# Designing a nanobody against a phage tail assembly protein

Our target was a phage tail assembly protein from Zavarzinia.

Target sequence: MEISFSEKPRFKAPVKVMRPNDSGGFTTEKFTAHFYVIDHEEQKALRDGAVDPDKEVLRAALCGWDGITEAETKQELGYTDARRDALLNVPYIAIGLAQAYFPSLSNGTTRRKN

Starting nanobody, numbered sequentially along the chain: QVQLVETGGGLVQAGGSLRLSCVASGGTSSIFDMGWFRQAPGKERDFVAGIDIGDGETYYQDSVKGRFTISRDNAKNTVYLQMNSLKPEDTAVYYCKASLFYVDRGIGVYDVWGRGTLVTVSS

This is the structural model for those sequences.
Amino acid sequence: MEISFSEKPRFKAPVKVMRPNDSGGFTTEKFTAHFYVIDHEEQKALRDGAVDPDKEVLRAALCGWDGITEAETKQELGYTDARRDALLNVPYIAIGLAQAYFPSLSNGTTRRKN
Amino acid sequence: QVQLVETGGGLVQAGGSLRLSCVASGGTSSIFDMGWFRQAPGKERDFVAGIDIGDGETYYQDSVKGRFTISRDNAKNTVYLQMNSLKPEDTAVYYCKASLFYVDRGIGVYDVWGRGTLVTVSS
């Protein structure tokens, strides 16, 4: 059965970014990511042949954010596909995005209690 | 701290070519965009060309399209500007810029600039 929609569902999730610091610990910051819900068949297609399958799914899913600013102007950093790809190339940001996206989908579809 | 060093400027006759290099050093893994700007005497600093580090997409000011090519060597954290068919109006100090993400008391972006390299195109 093929289900086709005119638009993908979206959700927002908090992202925790843990950057290693010079003191042997982490500097922890947060922002909100905007994601598309990517169904199982689309995830399978995105992962097929990919060098980094989780990254390819995140690349397709990430569609916006709140709480990332330009230092000089203090303005919110606008979304572009290029900026999305750049965020995903920073390892500790990419880890935060993965931890926000994948459990949120599982928790949203499988949890029945509370 | 990221530092940018430009090389390759000089004096060239109109119609000639130059290749500029910009080497990034320091914590370069969070650079997401690099590009070239130029400032002619008495003028504001103007965009010339840029390259997205993630997907390699290039973009150019209209006045340099077809004459200038920006490219990148990922292995050396180096961006090049090949300038062909140079005109006297290309005379300027050329600056390399990198845009980076930071995570410290918030998440954001900032720009780093090189010191510039002079290009003089004689008629």
């Amino acid at each position: 059965m093929e289900i086709s929609f005119s638009e993908k569902p979206r959700f927002k999730a908090p992202v925790k970014v843990m950057r290693p610091n010079d003191s042997g610990g982490f500097t922890t910051e947060k922002f909100t990511a905007h994601f598309y819900v990517i169904d199982h068949e689309e995830q399978k297609a995105l992962r097929d042949g990919a060098v980094d399958p989780d990254k390819e799914v995140l690349r397709a899913a990430l569609c916006g954010w709140d709480g990332i600013t330009e230092a000089e102007t203090k303005q919110e950093l606008g979304y572009t596909d290029a900026r999305r790809d750049a965020l995903l190339n920073v390892p500790y940001i990419a880890i935060g995005l993965a931890q926000a996206y994948f459990p949120s989908l599982s928790n949203g579809t499988t949890r029945r209690k509370n | 701290q990221v530092q940018l060093v430009e090389t390759g400027g000089g004096l060239v006759q109109a119609g000639g070519s130059l290749r500029l290099s910009c080497v990034a050093s320091g914590g370069t893994s969070s650079i997401f965009d690099m590009g070239w700007f130029r400032q002619a005497p008495g003028k504001e600093r103007d965009f010339v060309a840029g390259i997205d580090i993630g997907d390699g997409e290039t973009y150019y000011q209209d006045s340099v399209k077809g004459r200038f090519t920006i490219s990148r060597d990922n292995a050396k954290n180096t961006v090049y500007l090949q300038m062909n068919s140079l005109k006297p109006e290309d005379t300027a100090v050329y600056y390399c810029k990198a845009s980076l993400f930071y995570v410290d008391r918030g998440i954001g972006v900032y720009d780093v600039w090189g010191r510039g390299t002079l290009v003089t195109v004689s008629s």

Nothing here was measured in a laboratory; every structure and every effect on binding was a computational prediction.

## Step 1. Positions 52 and 54

We begin in the nanobody's CDR2 loop, where aspartate 52 to glutamate and glycine 54 to tryptophan together ranked lower than the start. Asp52 had rested on the target's Ala82, while Gly54 had no steady partner. The variant could not be placed reliably, so its contacts offered no explanation, and the starting design stayed.

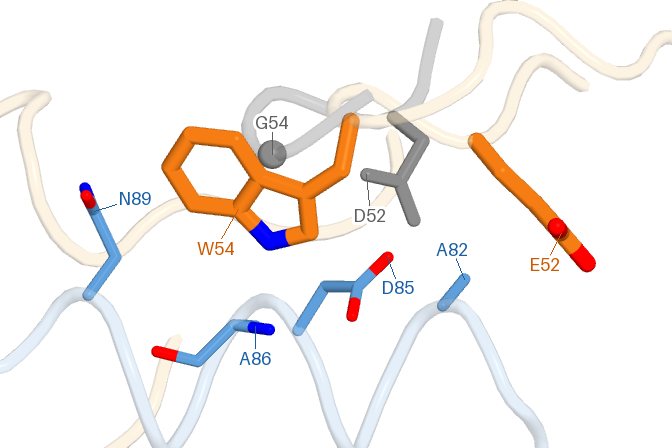
Aspartate 52 to glutamate and glycine 54 to tryptophan, with old side chains in gray, new ones in orange, and target Ala82, Asp85, Ala86 and Asn89 in blue. Dashes in these pictures mark polar contacts in a single prediction; only those that persist from model to model count as bonds in the text.

## Step 2. Position 102

In CDR3, tyrosine 102 to phenylalanine was expected to hurt, and was dropped. Tyr102 had leaned against the target's Ala71. Only a hydroxyl group was removed, which suggested that it mattered, but the variant's position was too uncertain to say how.

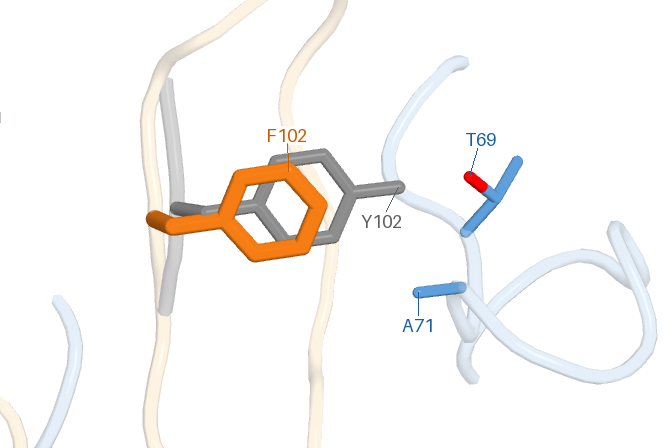
Tyrosine 102 to phenylalanine, beside target Thr69 and Ala71.

## Step 3. Positions 54 and 105

Glycine 54 to tryptophan, now with arginine 105 to lysine, gave a poorer predicted binder than the start. Arg105 had made a backbone hydrogen bond to the target's Glu29; the new contacts were unresolved. Bulky Trp54 had now featured in both this rejected pair and the first, making it a suspect, though it was never tested alone.

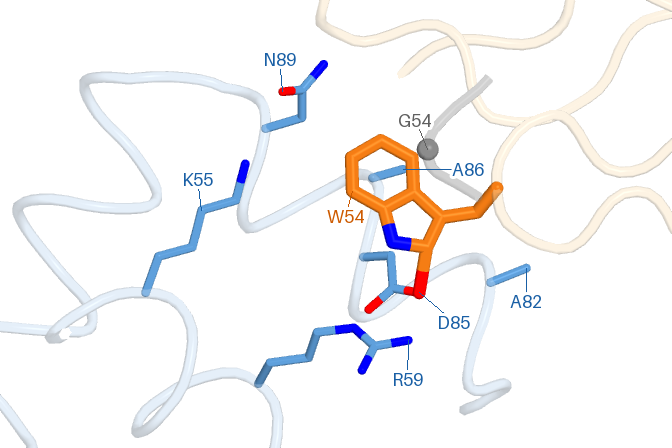
Glycine 54 to tryptophan, with target Ala82, Asp85, Ala86 and Asn89.

## Step 4. Positions 52 and 108

Aspartate 52 to glutamate with glycine 108 to tyrosine ranked higher and became the best design so far. Glu52 kept the contact with the target's Ala82. Where Gly108 had only grazed the target's Ile68 and Thr69, Tyr108 lay against Thr69 and Ala71, so the ring plausibly covered a bare part of that loop. Still, neither mutation could take sole credit.

Elsewhere, the binder's Ser30 gained a hydrogen bond to target Tyr92, and its Asp104 approached the similarly charged target Glu29. Its Tyr102 and Val109 lost their packing against target Ala71 and Glu70, respectively.

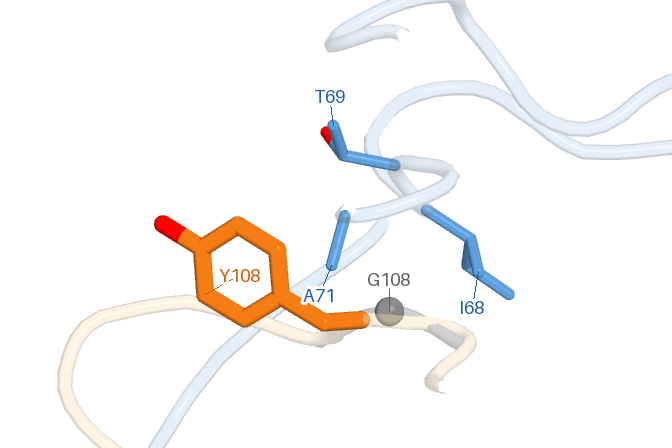
Glycine 108 to tyrosine, beside target Ile68, Thr69 and Ala71.

## Step 5. Positions 107 and 108

Next came isoleucine 107 to leucine with tyrosine 108 to glycine, which ranked far lower and was discarded. Ile107 had nestled against the target's Val17, Glu29, Phe31 and Ile68, with a backbone hydrogen bond to Thr69. No dependable complex emerged for the variant. Reshaping that largely hydrophobic contact while removing the neighboring ring may have loosened the loop's fit.

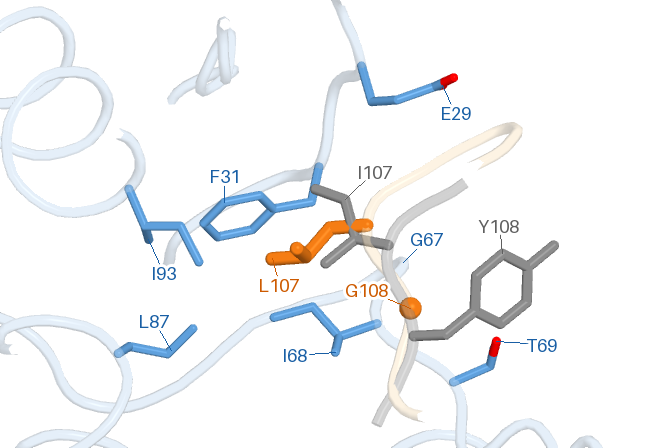
Isoleucine 107 to leucine and tyrosine 108 to glycine, near target Phe31, Ile68 and Thr69.

## Step 6. Positions 107 and 110

What about isoleucine 107 to leucine with tyrosine 110 to arginine? This was expected to be a much weaker binder, and was set aside. Tyr110 had only brushed the target's Ala71, so I would suspect the change at the more engaged Ile107. But the new residues could not be positioned with confidence, and the added charge might also have mattered.

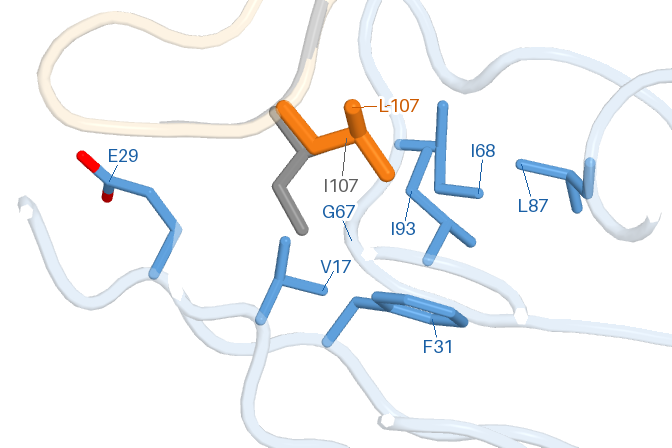
Isoleucine 107 to leucine, among target Val17, Glu29, Phe31 and Ile68.

## Step 7. Positions 108 and 109

Tyrosine 108 to valine with valine 109 to histidine ranked about level, so the step 4 design stayed. Val108 still packed against the target's Ala71, but no longer against Thr69. His109 preserved valine's backbone hydrogen bonds to target Thr69 and Ala71 and its contact with Leu77, adding packing and a hydrogen bond to Glu70. The binder's Phe101 also reached target Ile68 and Leu77, while its Glu52 left target Ala82. Gains and losses may simply have balanced.

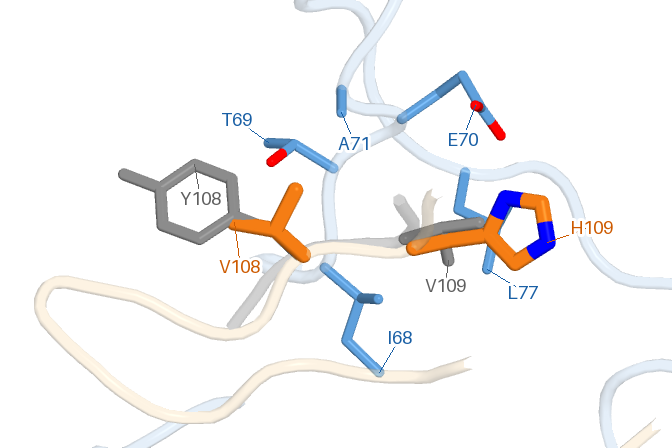
Tyrosine 108 to valine and valine 109 to histidine, with target Thr69, Glu70, Ala71 and Leu77.

## Step 8. Positions 52 and 54

Back in CDR2, glutamate 52 to asparagine with glycine 54 to aspartate was expected to hurt badly, and neither was kept. Glu52 had touched the target's Ala82, and Gly54 had skimmed its Asn89. The variant's placement was unclear, though losing a flexible glycine or putting an acid near the target's Asp85 could have contributed.

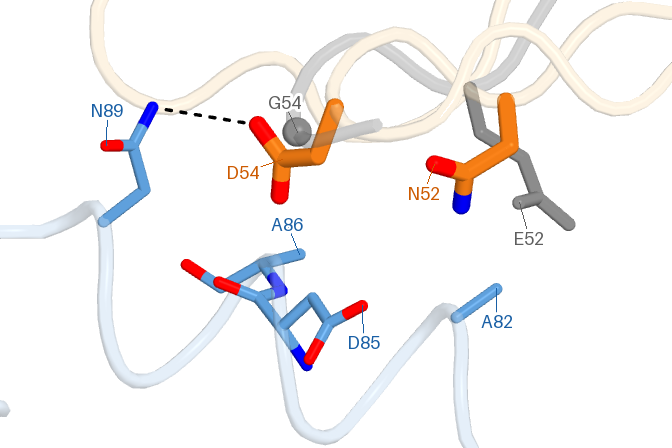
Glutamate 52 to asparagine and glycine 54 to aspartate, near target Ala82, Asp85 and Asn89.

## Step 9. Positions 101 and 110

Phenylalanine 101 to leucine and tyrosine 110 to leucine made a better predicted binder, and both were carried forward. Leu101 retained the target's Ala86 and Leu87 but gave up Val90 and Ile93. Leu110 settled against target Ala71 and Glu72, where tyrosine had hardly reached Ala71.

Meanwhile, the binder's Phe32 gained target Ala82 and Arg83, and its Glu52 neared the like-charged target Asp85. Its Ser30, Val103 and Asp104 parted from target Tyr92, Val17 and Glu29, respectively. Perhaps the smaller hydrophobic side chains together let the nanobody seat more comfortably.

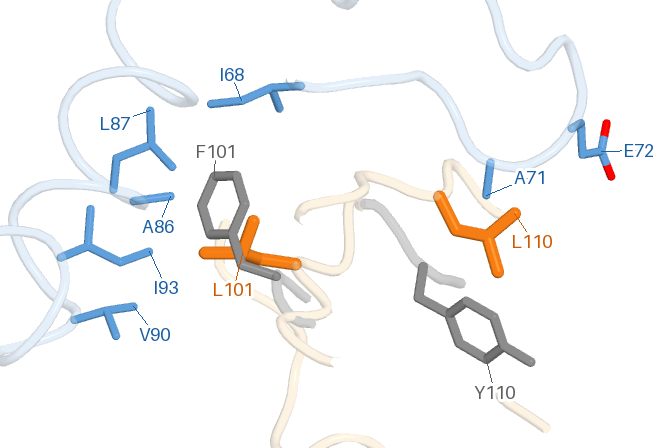
Phenylalanine 101 to leucine and tyrosine 110 to leucine, with target Ala71, Glu72, Ala86 and Leu87.

## Step 10. Position 107

On its own, isoleucine 107 to tyrosine ranked far lower than the best design so far. Ile107 had fitted against the target's Phe31 and Ile68, whereas the variant found no convincing arrangement. A large ring with a polar tip probably did not suit this hydrophobic spot, and isoleucine stayed.

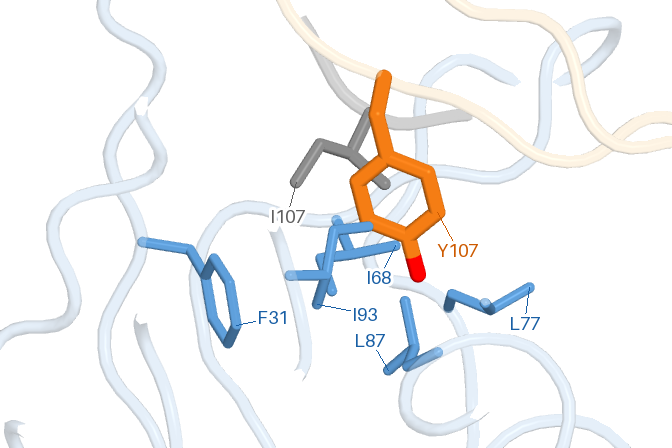
Isoleucine 107 to tyrosine, overlaid on the earlier design's pose, near target Phe31, Ile68 and Leu87.

## Step 11. Position 105

Arginine 105 to lysine, this time alone, was expected to help and was adopted. Both residues were positive and made the same backbone hydrogen bond to the target's Glu29, so the contacts did not explain the gain. It did add to the suspicion of Trp54 in step 3, although the surrounding design had since changed.

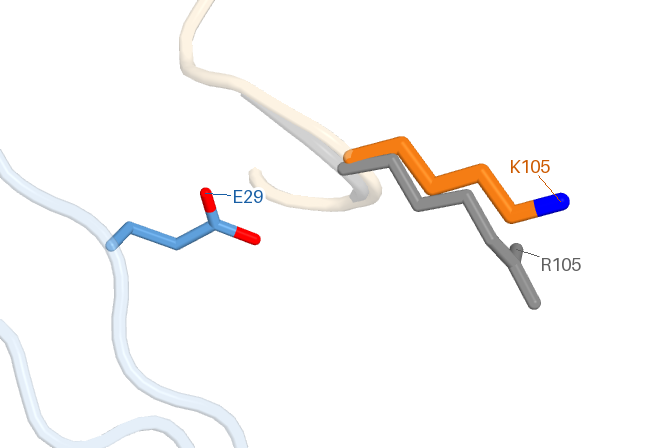
Arginine 105 to lysine, beside target Glu29.

## Step 12. Positions 33 and 55

With aspartate 33 to tyrosine and aspartate 55 to asparagine, the nanobody was expected to be a stronger binder, and it became the best design so far. In CDR1, Tyr33 touched the target's Ala82, as aspartate had. Asp55 had formed a salt bridge with target Arg59 but sat near the negative target Asp85. Neutral Asn55 gave up the bridge and hydrogen-bonded to Asp85, and the binder's Tyr59 gained contact with target Asp81. Relieving that repulsion was a plausible benefit, though the two mutations were not separated.

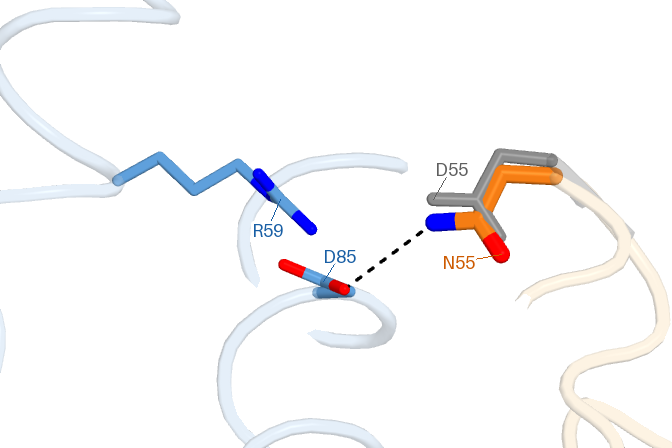
Aspartate 55 to asparagine, with target Arg59 and Asp85.

## Step 13. Positions 103 and 108

Valine 103 to alanine with tyrosine 108 to lysine produced a far poorer predicted binder and went no further. Val103 had lain against the target's Arg19 and Tyr92, with a backbone hydrogen bond to Arg19, while Tyr108 had covered target Ala71. The new contacts were uncertain, but trimming one side chain and charging the other may have cost packing at both sites.

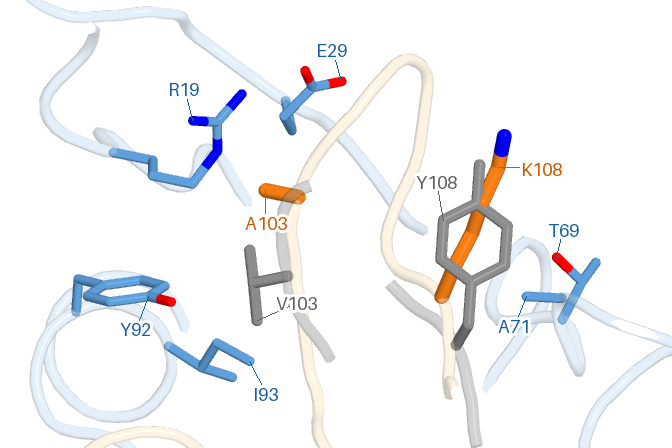
Valine 103 to alanine and tyrosine 108 to lysine, near target Arg19, Ala71 and Tyr92.

## Step 14. Positions 33 and 52

Tyrosine 33 to tryptophan with glutamate 52 to glutamine ranked lower and was not retained. Gln52 stayed on the target's Ala82 and replaced a like-charge encounter with its Asp85 by a hydrogen bond. However, Trp33 scarcely reached Ala82, the binder's Asn55 lost its own bond to Asp85, and its Tyr59 left target Asp81. Those losses apparently outweighed one attractive exchange.

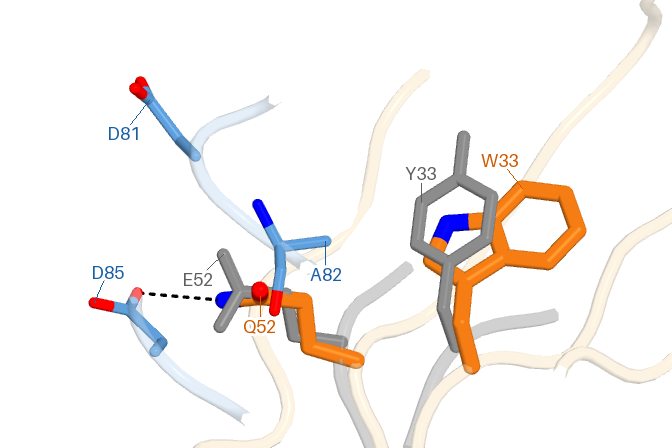
Tyrosine 33 to tryptophan and glutamate 52 to glutamine, with target Asp81, Ala82 and Asp85.

## Step 15. Positions 107 and 108

Isoleucine 107 to threonine with tyrosine 108 to lysine was expected to hurt greatly, so both were dropped. The original pair had covered the target's Phe31, Ile68 and Ala71. No trustworthy placement emerged for the replacements, which were probably too polar for those surfaces.

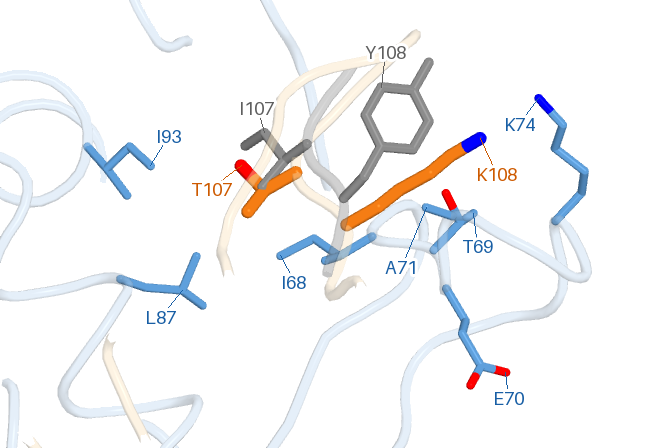
Isoleucine 107 to threonine and tyrosine 108 to lysine, superimposed on the earlier design's pose, beside target Ile68, Thr69 and Ala71.

## Step 16. Positions 106 and 110

Glycine 106 to asparagine with leucine 110 to phenylalanine ranked far lower, leaving the design unchanged. Gly106 had made a backbone hydrogen bond to the target's Glu29, and Leu110 had rested on its Ala71 and Glu72. The loop may have needed glycine's flexibility or leucine's smaller size; the modelled complex was too doubtful to tell.

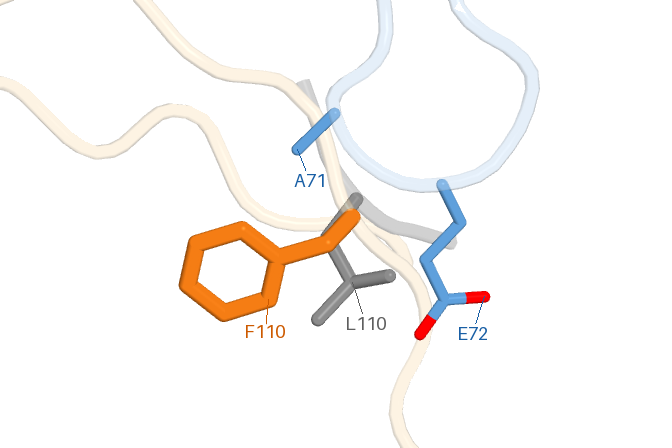
Leucine 110 to phenylalanine, beside target Ala71 and Glu72.

## Step 17. Positions 57 and 107

Combining glutamate 57 to aspartate with isoleucine 107 to leucine gave a much poorer predicted binder, which was rejected. Glu57 had formed a salt bridge with the target's Arg59, close to its Asp85, and a shorter acid might not have reached. The new geometry was unresolved, but notice that every variant with Leu107 facing target Phe31 and Ile68 had fallen steeply.

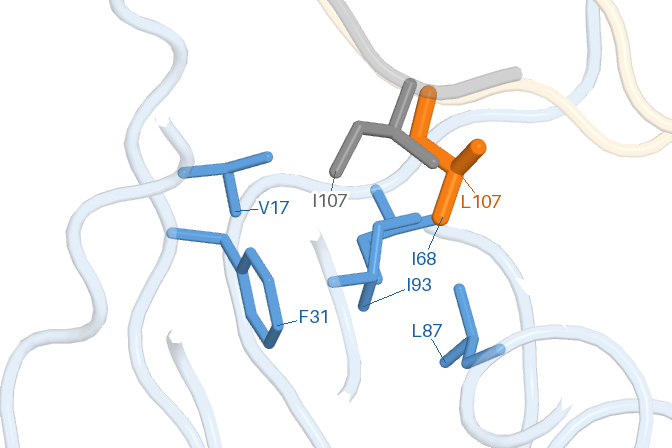
Isoleucine 107 to leucine, placed on the earlier design's pose, near target Val17, Phe31 and Ile68.

## Step 18. Positions 52 and 55

Glutamate 52 to aspartate and asparagine 55 to aspartate restored two starting residues, and the result was expected to be a far weaker binder. Glu52 had pressed against the target's Ala82 and Asp85, and Asn55 had hydrogen-bonded to Asp85. The variant had no reliable placement, but shorter reach and renewed repulsion were reasonable suspects. Neither mutation was kept.

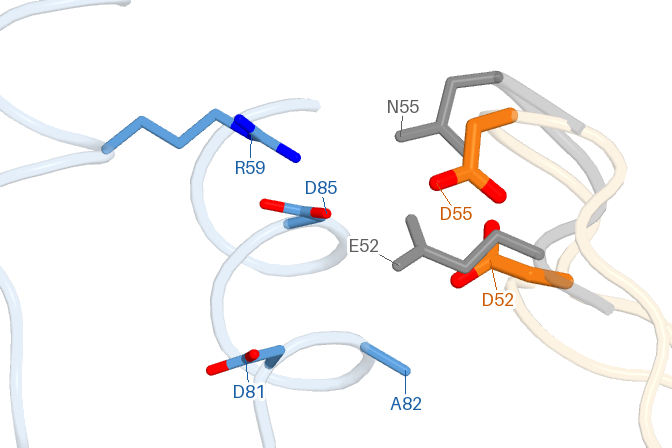
Glutamate 52 to aspartate and asparagine 55 to aspartate, with target Arg59, Ala82 and Asp85.

## What the predictions favored

The best design overall came from step 12. It ranked far higher than the start, had a confidently predicted interface, and carried the new residues Tyr33, Glu52, Asn55, Leu101, Lys105, Tyr108 and Leu110.

Final sequence: QVQLVETGGGLVQAGGSLRLSCVASGGTSSIFYMGWFRQAPGKERDFVAGIEIGNGETYYQDSVKGRFTISRDNAKNTVYLQMNSLKPEDTAVYYCKASLLYVDKGIYVLDVWGRGTLVTVSS

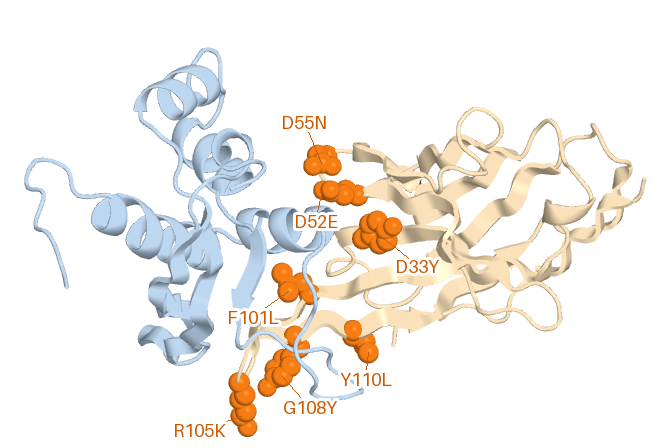
The whole final complex, with the target in pale blue, the binder in pale orange, and side chains that differ from the start as orange spheres.

So what did this target want? The predictions favored a CDR3 whose backbone, at positions 107 and 109, paired with the target's Thr69 and Ala71. Around it they favored compact hydrophobic side chains: Ile107 against target Phe31 and Ile68, Leu101 against target Ala86 and Leu87, Val103 against target Arg19 and Tyr92, and Leu110 against target Ala71 and Glu72. Binder position 108 suited tyrosine, with valine tolerated alongside His109, and lysine outranked arginine at 105.

Along the target's helix around Ala82, the favored binder offered aromatic Phe32, Tyr33 and Tyr59, together with Glu52. Its neutral Asn55 met target Asp85, while its Glu57 paired with target Arg59.

The clearest thing to avoid was replacing the binder's Ile107. On evidence from paired mutations only, the predictions also argued against replacing its Gly54 or Gly106, shrinking Val103, putting lysine at 108, or returning an acid to 55.